Student: What surface does this nanobody cover on its target, a gammaproteobacterial translation initiation factor?

Target: MPKETRLVYSTESGRFRSDSASSHPVNPDDSVCRVRRETKGRGGKEATVVWDVPGGEAELKSLGKAIKQRLGTGGSVKDGQIVIQGDHVEPILSFLKDKGFQAKKAGG

Starting nanobody: QLQLVESGGGLVQAGGSLRLSCTASGSIFLMGWFRQGPGKEREFVAVIDWITDGTYYVDSVKGRFTISRDNAKNTLYLQMNSLKSEDTAVYYCAARFFSWSGKTYWGKGTRVTVSS

Tutor: It spans a loop around the target's Phe16, a helical face bearing Glu59 and Leu63, and loops near Asp29 and Pro54. Numbering is sequential along each chain, without an antibody scheme. All structures and binding outcomes here are computed predictions, not measurements. Each variant is compared with the parent, the best design so far.

Student: So if I change the binder's phenylalanine 98 to valine, does binding go down?

Tutor: Yes, predicted binding drops. Phe98 rests against the target's Val53, Pro54, Glu59, Leu63 and Phe101. Valine is probably too short to span that patch, and no reliable pose emerges.

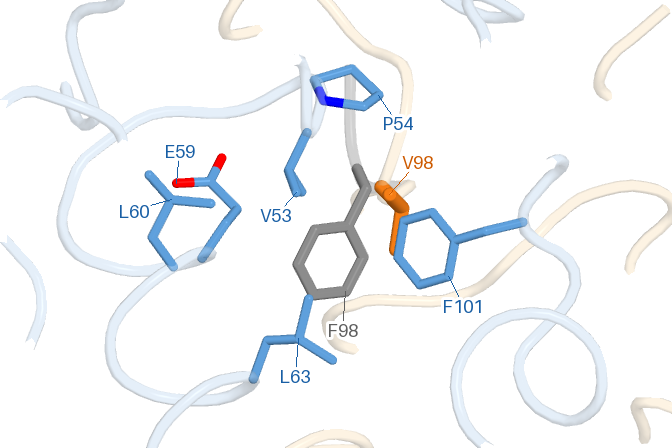
Phenylalanine 98 (gray) to valine (orange), with target residues including Leu63 and Phe101 in blue. Throughout, dashed lines are the polar contacts of just the one model drawn; the discussion ignores those that don't recur across predictions.

Student: Does serine 99 to threonine impair binding?

Tutor: No, predicted binding is left intact. Serine lies against the target's Asp29, whereas threonine only grazes Asp29, Pro54 and Gly55. The parent stays.

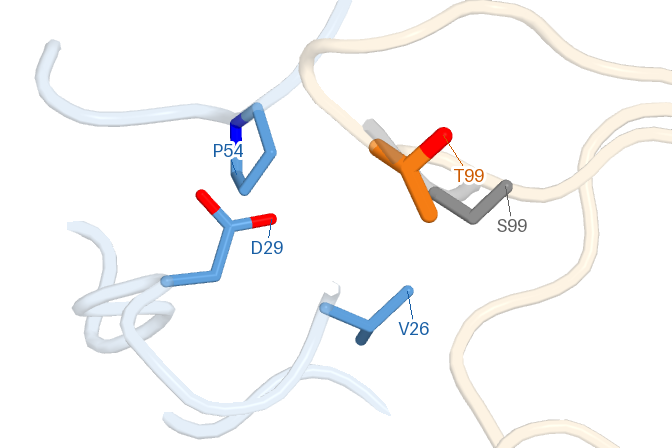
Serine 99 to threonine, beside target Asp29 and Pro54.

Student: Before I order arginine 96 to glutamate with tryptophan 100 to proline, do they hurt?

Tutor: Yes, modelled binding suffers, and the pose is uncertain. Arg96 forms a salt bridge with target Glu59, which glutamate would likely repel, while Trp100 covers target residues Asp52 to Pro54. Either loss could matter.

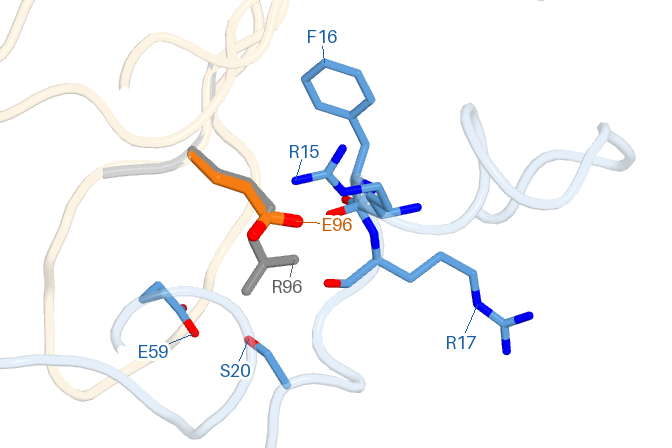
Arginine 96 to glutamate, overlaid near target Phe16 and Glu59.

Student: Is complex formation favoured or disfavoured by serine 99 to asparagine with tryptophan 100 to isoleucine?

Tutor: Disfavoured, with no dependable pose predicted. Both original residues touch target Asp29. Isoleucine may lack the breadth of tryptophan's ring, though asparagine could share the blame.

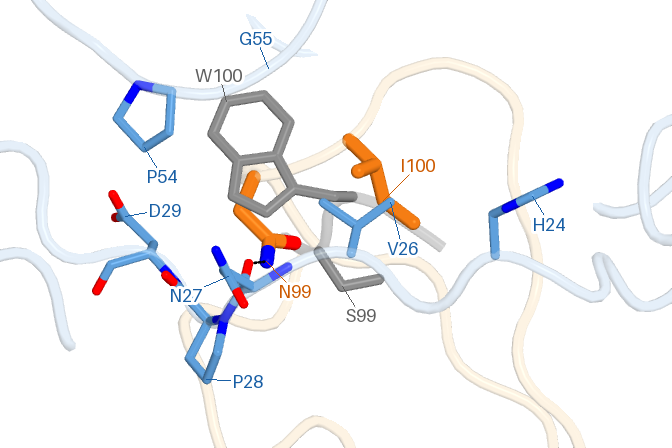
Serine 99 to asparagine and tryptophan 100 to isoleucine, near target Asp29 and Pro54.

Student: If I introduce tyrosine 56 to arginine and phenylalanine 98 to tyrosine, does binding fall?

Tutor: No, it is predicted to hold steady, so the parent stands. Tyr98 keeps most of the aromatic packing and hydrogen-bonds to the backbone of target Glu59. Position 56 only skims the target either way.

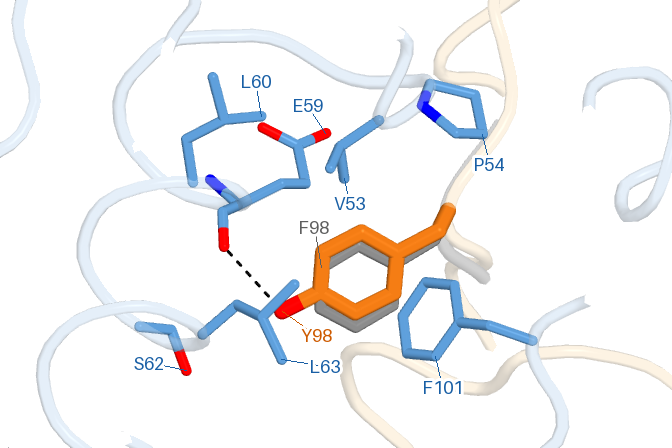
Phenylalanine 98 to tyrosine, beside target Glu59 and Leu63.

Student: Does isoleucine 51 to leucine with tyrosine 56 to lysine impair binding?

Tutor: No, predicted binding improves greatly, making this the parent. Leu51 keeps the target's Leu63 and Lys99 and also reaches Phe95. Lys56 trades a faint touch on target Ser10 for contact with Glu12, plausibly helped by opposite charges. The pose shifts too, and neither substitution can take sole credit.

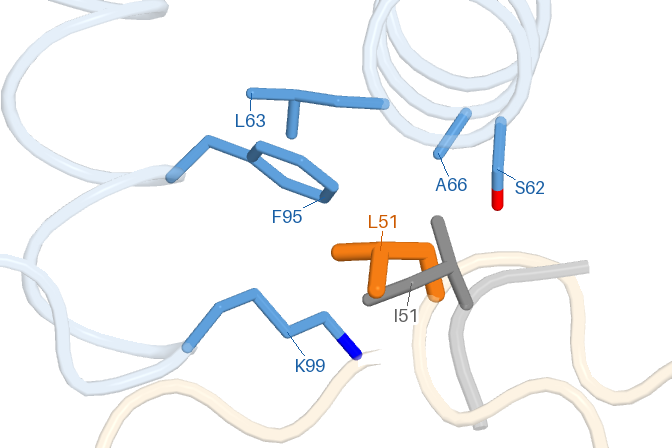
Isoleucine 51 to leucine, among target Leu63, Phe95 and Lys99.

Student: Before ordering phenylalanine 98 to glutamate with glycine 102 to histidine, should I expect harm?

Tutor: Yes, predicted binding suffers badly, without a trustworthy pose. Gly102 has no lasting contact to lose, but glutamate would put charge into Phe98's largely hydrophobic site, beside target Glu59.

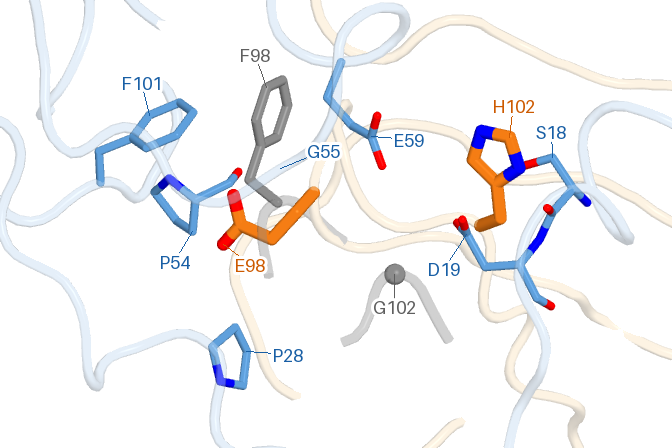
Phenylalanine 98 to glutamate and glycine 102 to histidine, overlaid near target Asp19 and Glu59.

Student: Is the complex favoured or disfavoured by arginine 96 to tyrosine with serine 101 to arginine?

Tutor: Strongly disfavoured in the prediction, which cannot place the binder reliably. In this parent, Arg96 hydrogen-bonds to the target's Ser18 and Arg15 backbone while pairing with Glu59, a network tyrosine probably cannot reproduce. Ser101 merely brushes target Asp19 and Ser20.

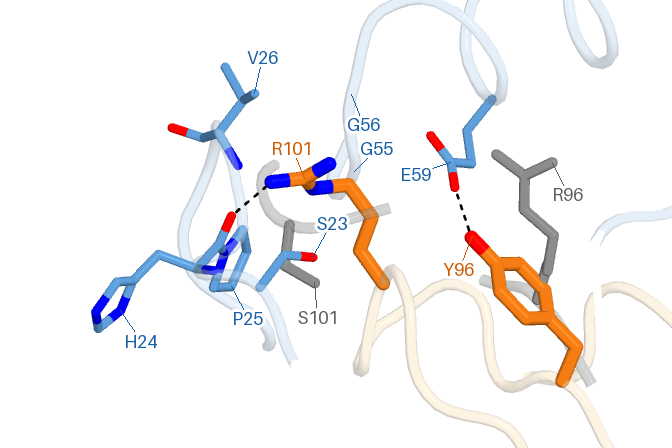
Arginine 96 to tyrosine and serine 101 to arginine, near target Val26 and Glu59.

Student: If I combine arginine 96 to valine with tryptophan 100 to proline, does binding go down?

Tutor: Yes, modelled binding drops sharply. In a shifted pose, Val96 still touches target Phe16 but loses the salt bridge and hydrogen bonds. Pro100 gives up tryptophan's packing and its bond to target Ser31, scarcely reaching Gly55 and Gly56.

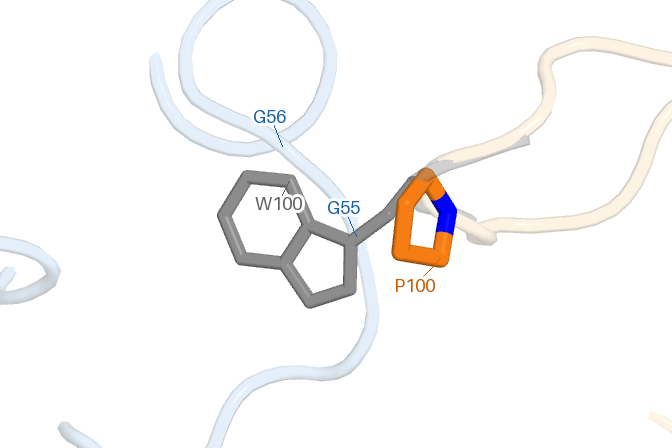
Tryptophan 100 to proline, overlaid in the new pose beside target Gly55 and Gly56.

Student: Does phenylalanine 29 to valine with aspartate 49 to proline impair binding?

Tutor: Yes, predicted binding is impaired. Phe29 covers the target's Ala58, Glu59 and Ser62, while the smaller valine reaches only Glu59. Proline forfeits aspartate's salt bridge to target Arg15 and hydrogen bond to Ser62.

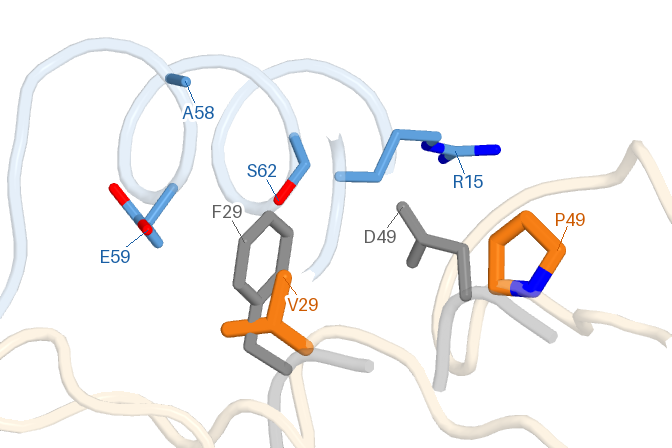
Phenylalanine 29 to valine and aspartate 49 to proline, near target Arg15, Glu59 and Ser62.

Student: Before phenylalanine 29 to asparagine and phenylalanine 98 to glycine go on the order sheet, do they hurt?

Tutor: Yes, expected binding suffers severely, and the pose is unresolved. Two rings that lean on the target's helix around Glu59 disappear together, presumably leaving it poorly covered.

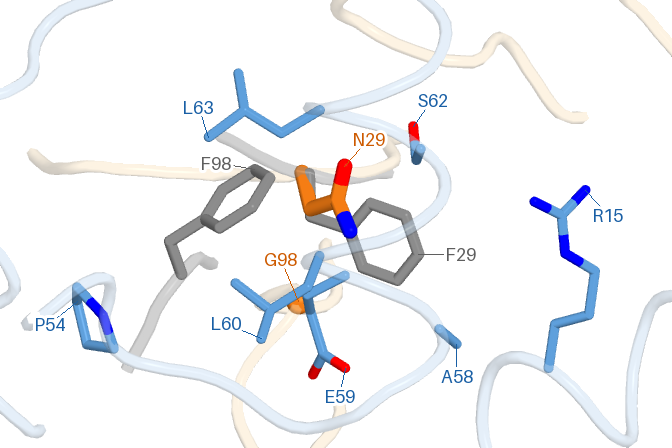
Phenylalanine 29 to asparagine and phenylalanine 98 to glycine, overlaid near target Glu59 and Leu63.

Student: Does tryptophan 100 to proline with lysine 103 to arginine favour or disfavour the complex?

Tutor: It is heavily disfavoured, with no convincing pose computed. Lys103 hardly meets target Ser20 and arginine preserves its charge, so suspicion falls on the lost tryptophan packing.

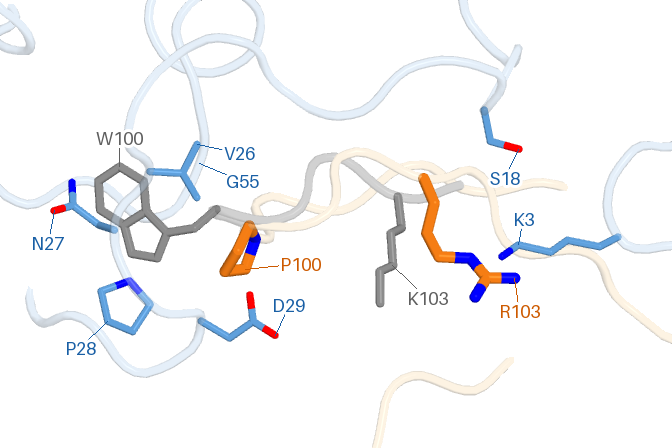
Tryptophan 100 to proline and lysine 103 to arginine, near target Ser18 and Asp29.

Student: With serine 27 to methionine and threonine 104 to alanine, does binding drop?

Tutor: No, modelled binding holds steady, and the parent is kept. Met27 extends contact from target Phe101 to Lys99 and Gly100. Ala104 stays against target Phe16 but loses a hydrogen bond to its backbone. Gains and losses may cancel.

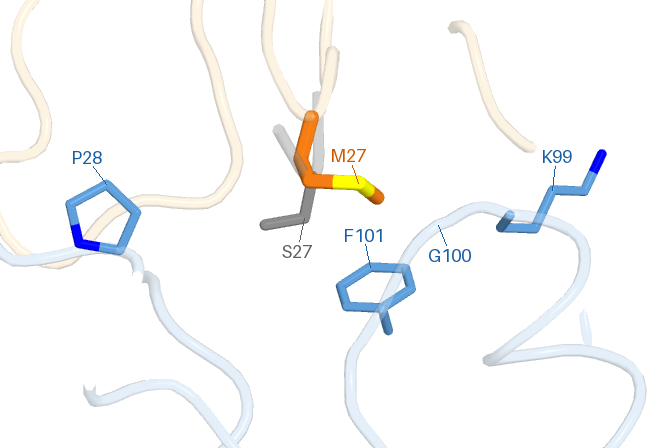
Serine 27 to methionine, beside target Lys99, Gly100 and Phe101.

Student: Does threonine 52 to isoleucine impair binding?

Tutor: No, it improves predicted binding and is carried forward. Threonine touches target Lys65, and isoleucine adds Ala66, suggesting that this stretch of helix suits a larger nonpolar group. The pose shifts, shedding some contacts, including Leu51's with target Phe95.

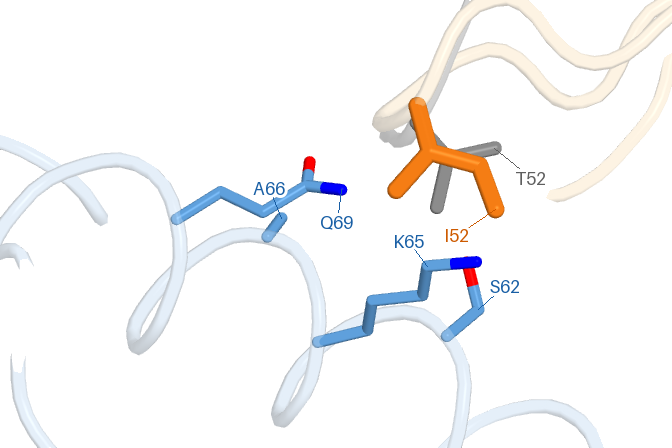
Threonine 52 to isoleucine, beside target Lys65 and Ala66.

Student: Before I order serine 99 to arginine with serine 101 to valine, do they hurt?

Tutor: Yes, predicted binding suffers greatly, leaving no secure pose. Ser99 now shares a backbone hydrogen bond with target Gly55, while Ser101 has no steady partner. Bulkier residues may distort the binder's loop, but the contacts do not settle the cause.

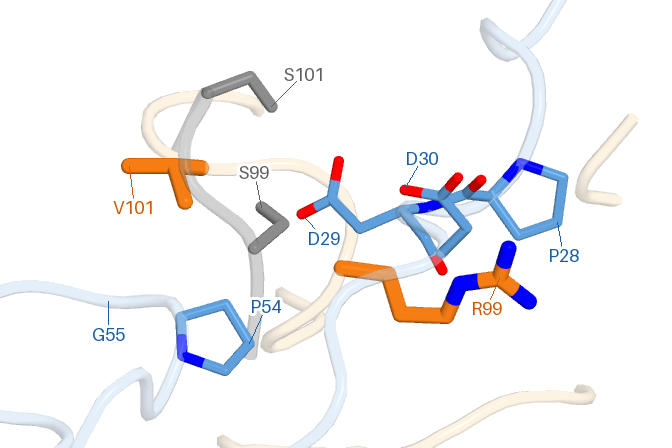
Serine 99 to arginine and serine 101 to valine, overlaid near target Asp29 and Gly55.

Student: Is complex formation favoured or disfavoured by tryptophan 100 to proline alone?

Tutor: Strongly disfavoured, with no reliable pose predicted. Trp100 lies across the target's Asp52, Val53 and Pro54, hydrogen-bonding to Ser31 and, through its own backbone, to Asp29. Proline has neither the aromatic ring nor a backbone NH, which may explain why this substitution suffices to do the damage.

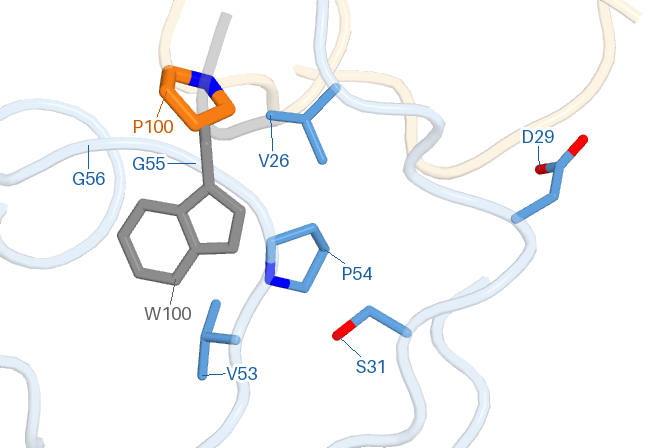
Tryptophan 100 to proline, near target Asp29, Ser31 and Pro54.

Student: If I introduce aspartate 53 to glycine and glycine 102 to glutamine, does binding go down?

Tutor: No, predicted binding goes up, and this becomes the parent. Gln102 hydrogen-bonds to target Glu59, whereas glycine only grazes Arg17. The pose shifts, bringing binder Leu2 against target Pro28. Binder position 53 has no steady contact before or after, though it could help indirectly.

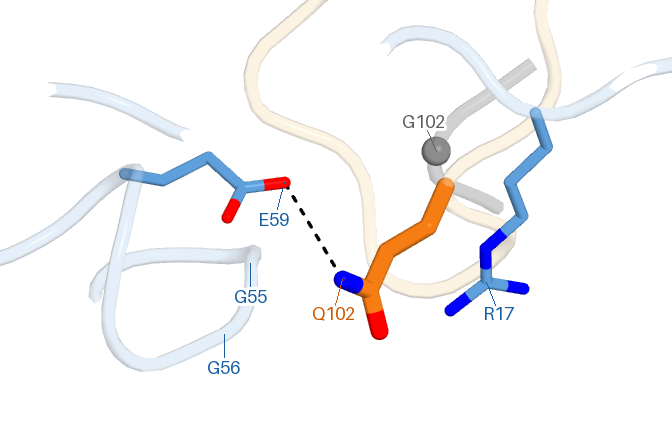
Glycine 102 to glutamine, near target Arg17 and Glu59.

Student: Which design comes out best overall?

Tutor: That one, predicted to bind far better than the start. It carries Leu51, Ile52, Gly53, Lys56 and Gln102: QLQLVESGGGLVQAGGSLRLSCTASGSIFLMGWFRQGPGKEREFVAVIDWLIGGTKYVDSVKGRFTISRDNAKNTLYLQMNSLKSEDTAVYYCAARFFSWSQKTYWGKGTRVTVSS

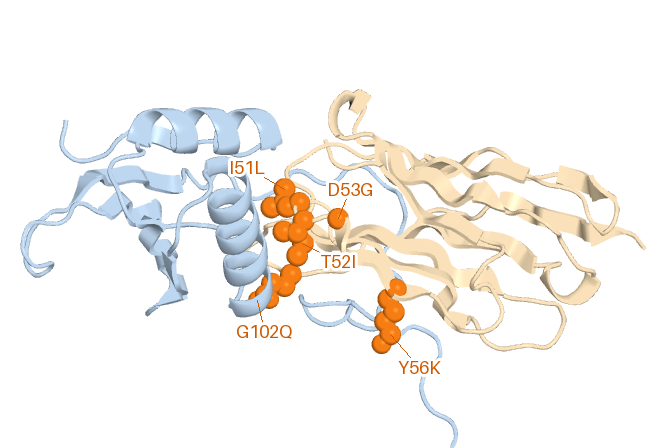
The final complex, with the target pale blue, the binder pale orange and substituted side chains as orange spheres.

Student: So what does this target want from a binder?

Tutor: The predictions favour an aromatic ring at binder position 98 against target Leu63 and Phe101, tryptophan at 100 over target Pro54, and arginine at 96 meeting target Phe16 and Glu59. Along the helix, they favour isoleucine at binder position 52. Support for the binder's Arg96, Phe29, Asp49, Leu51, Lys56, Gly53 and Gln102 comes only from paired substitutions, so their individual roles are less certain. Avoid proline at 100 and small or acidic residues at 98, and be wary of removing the charge at 96 or enlarging 99 and 101 together.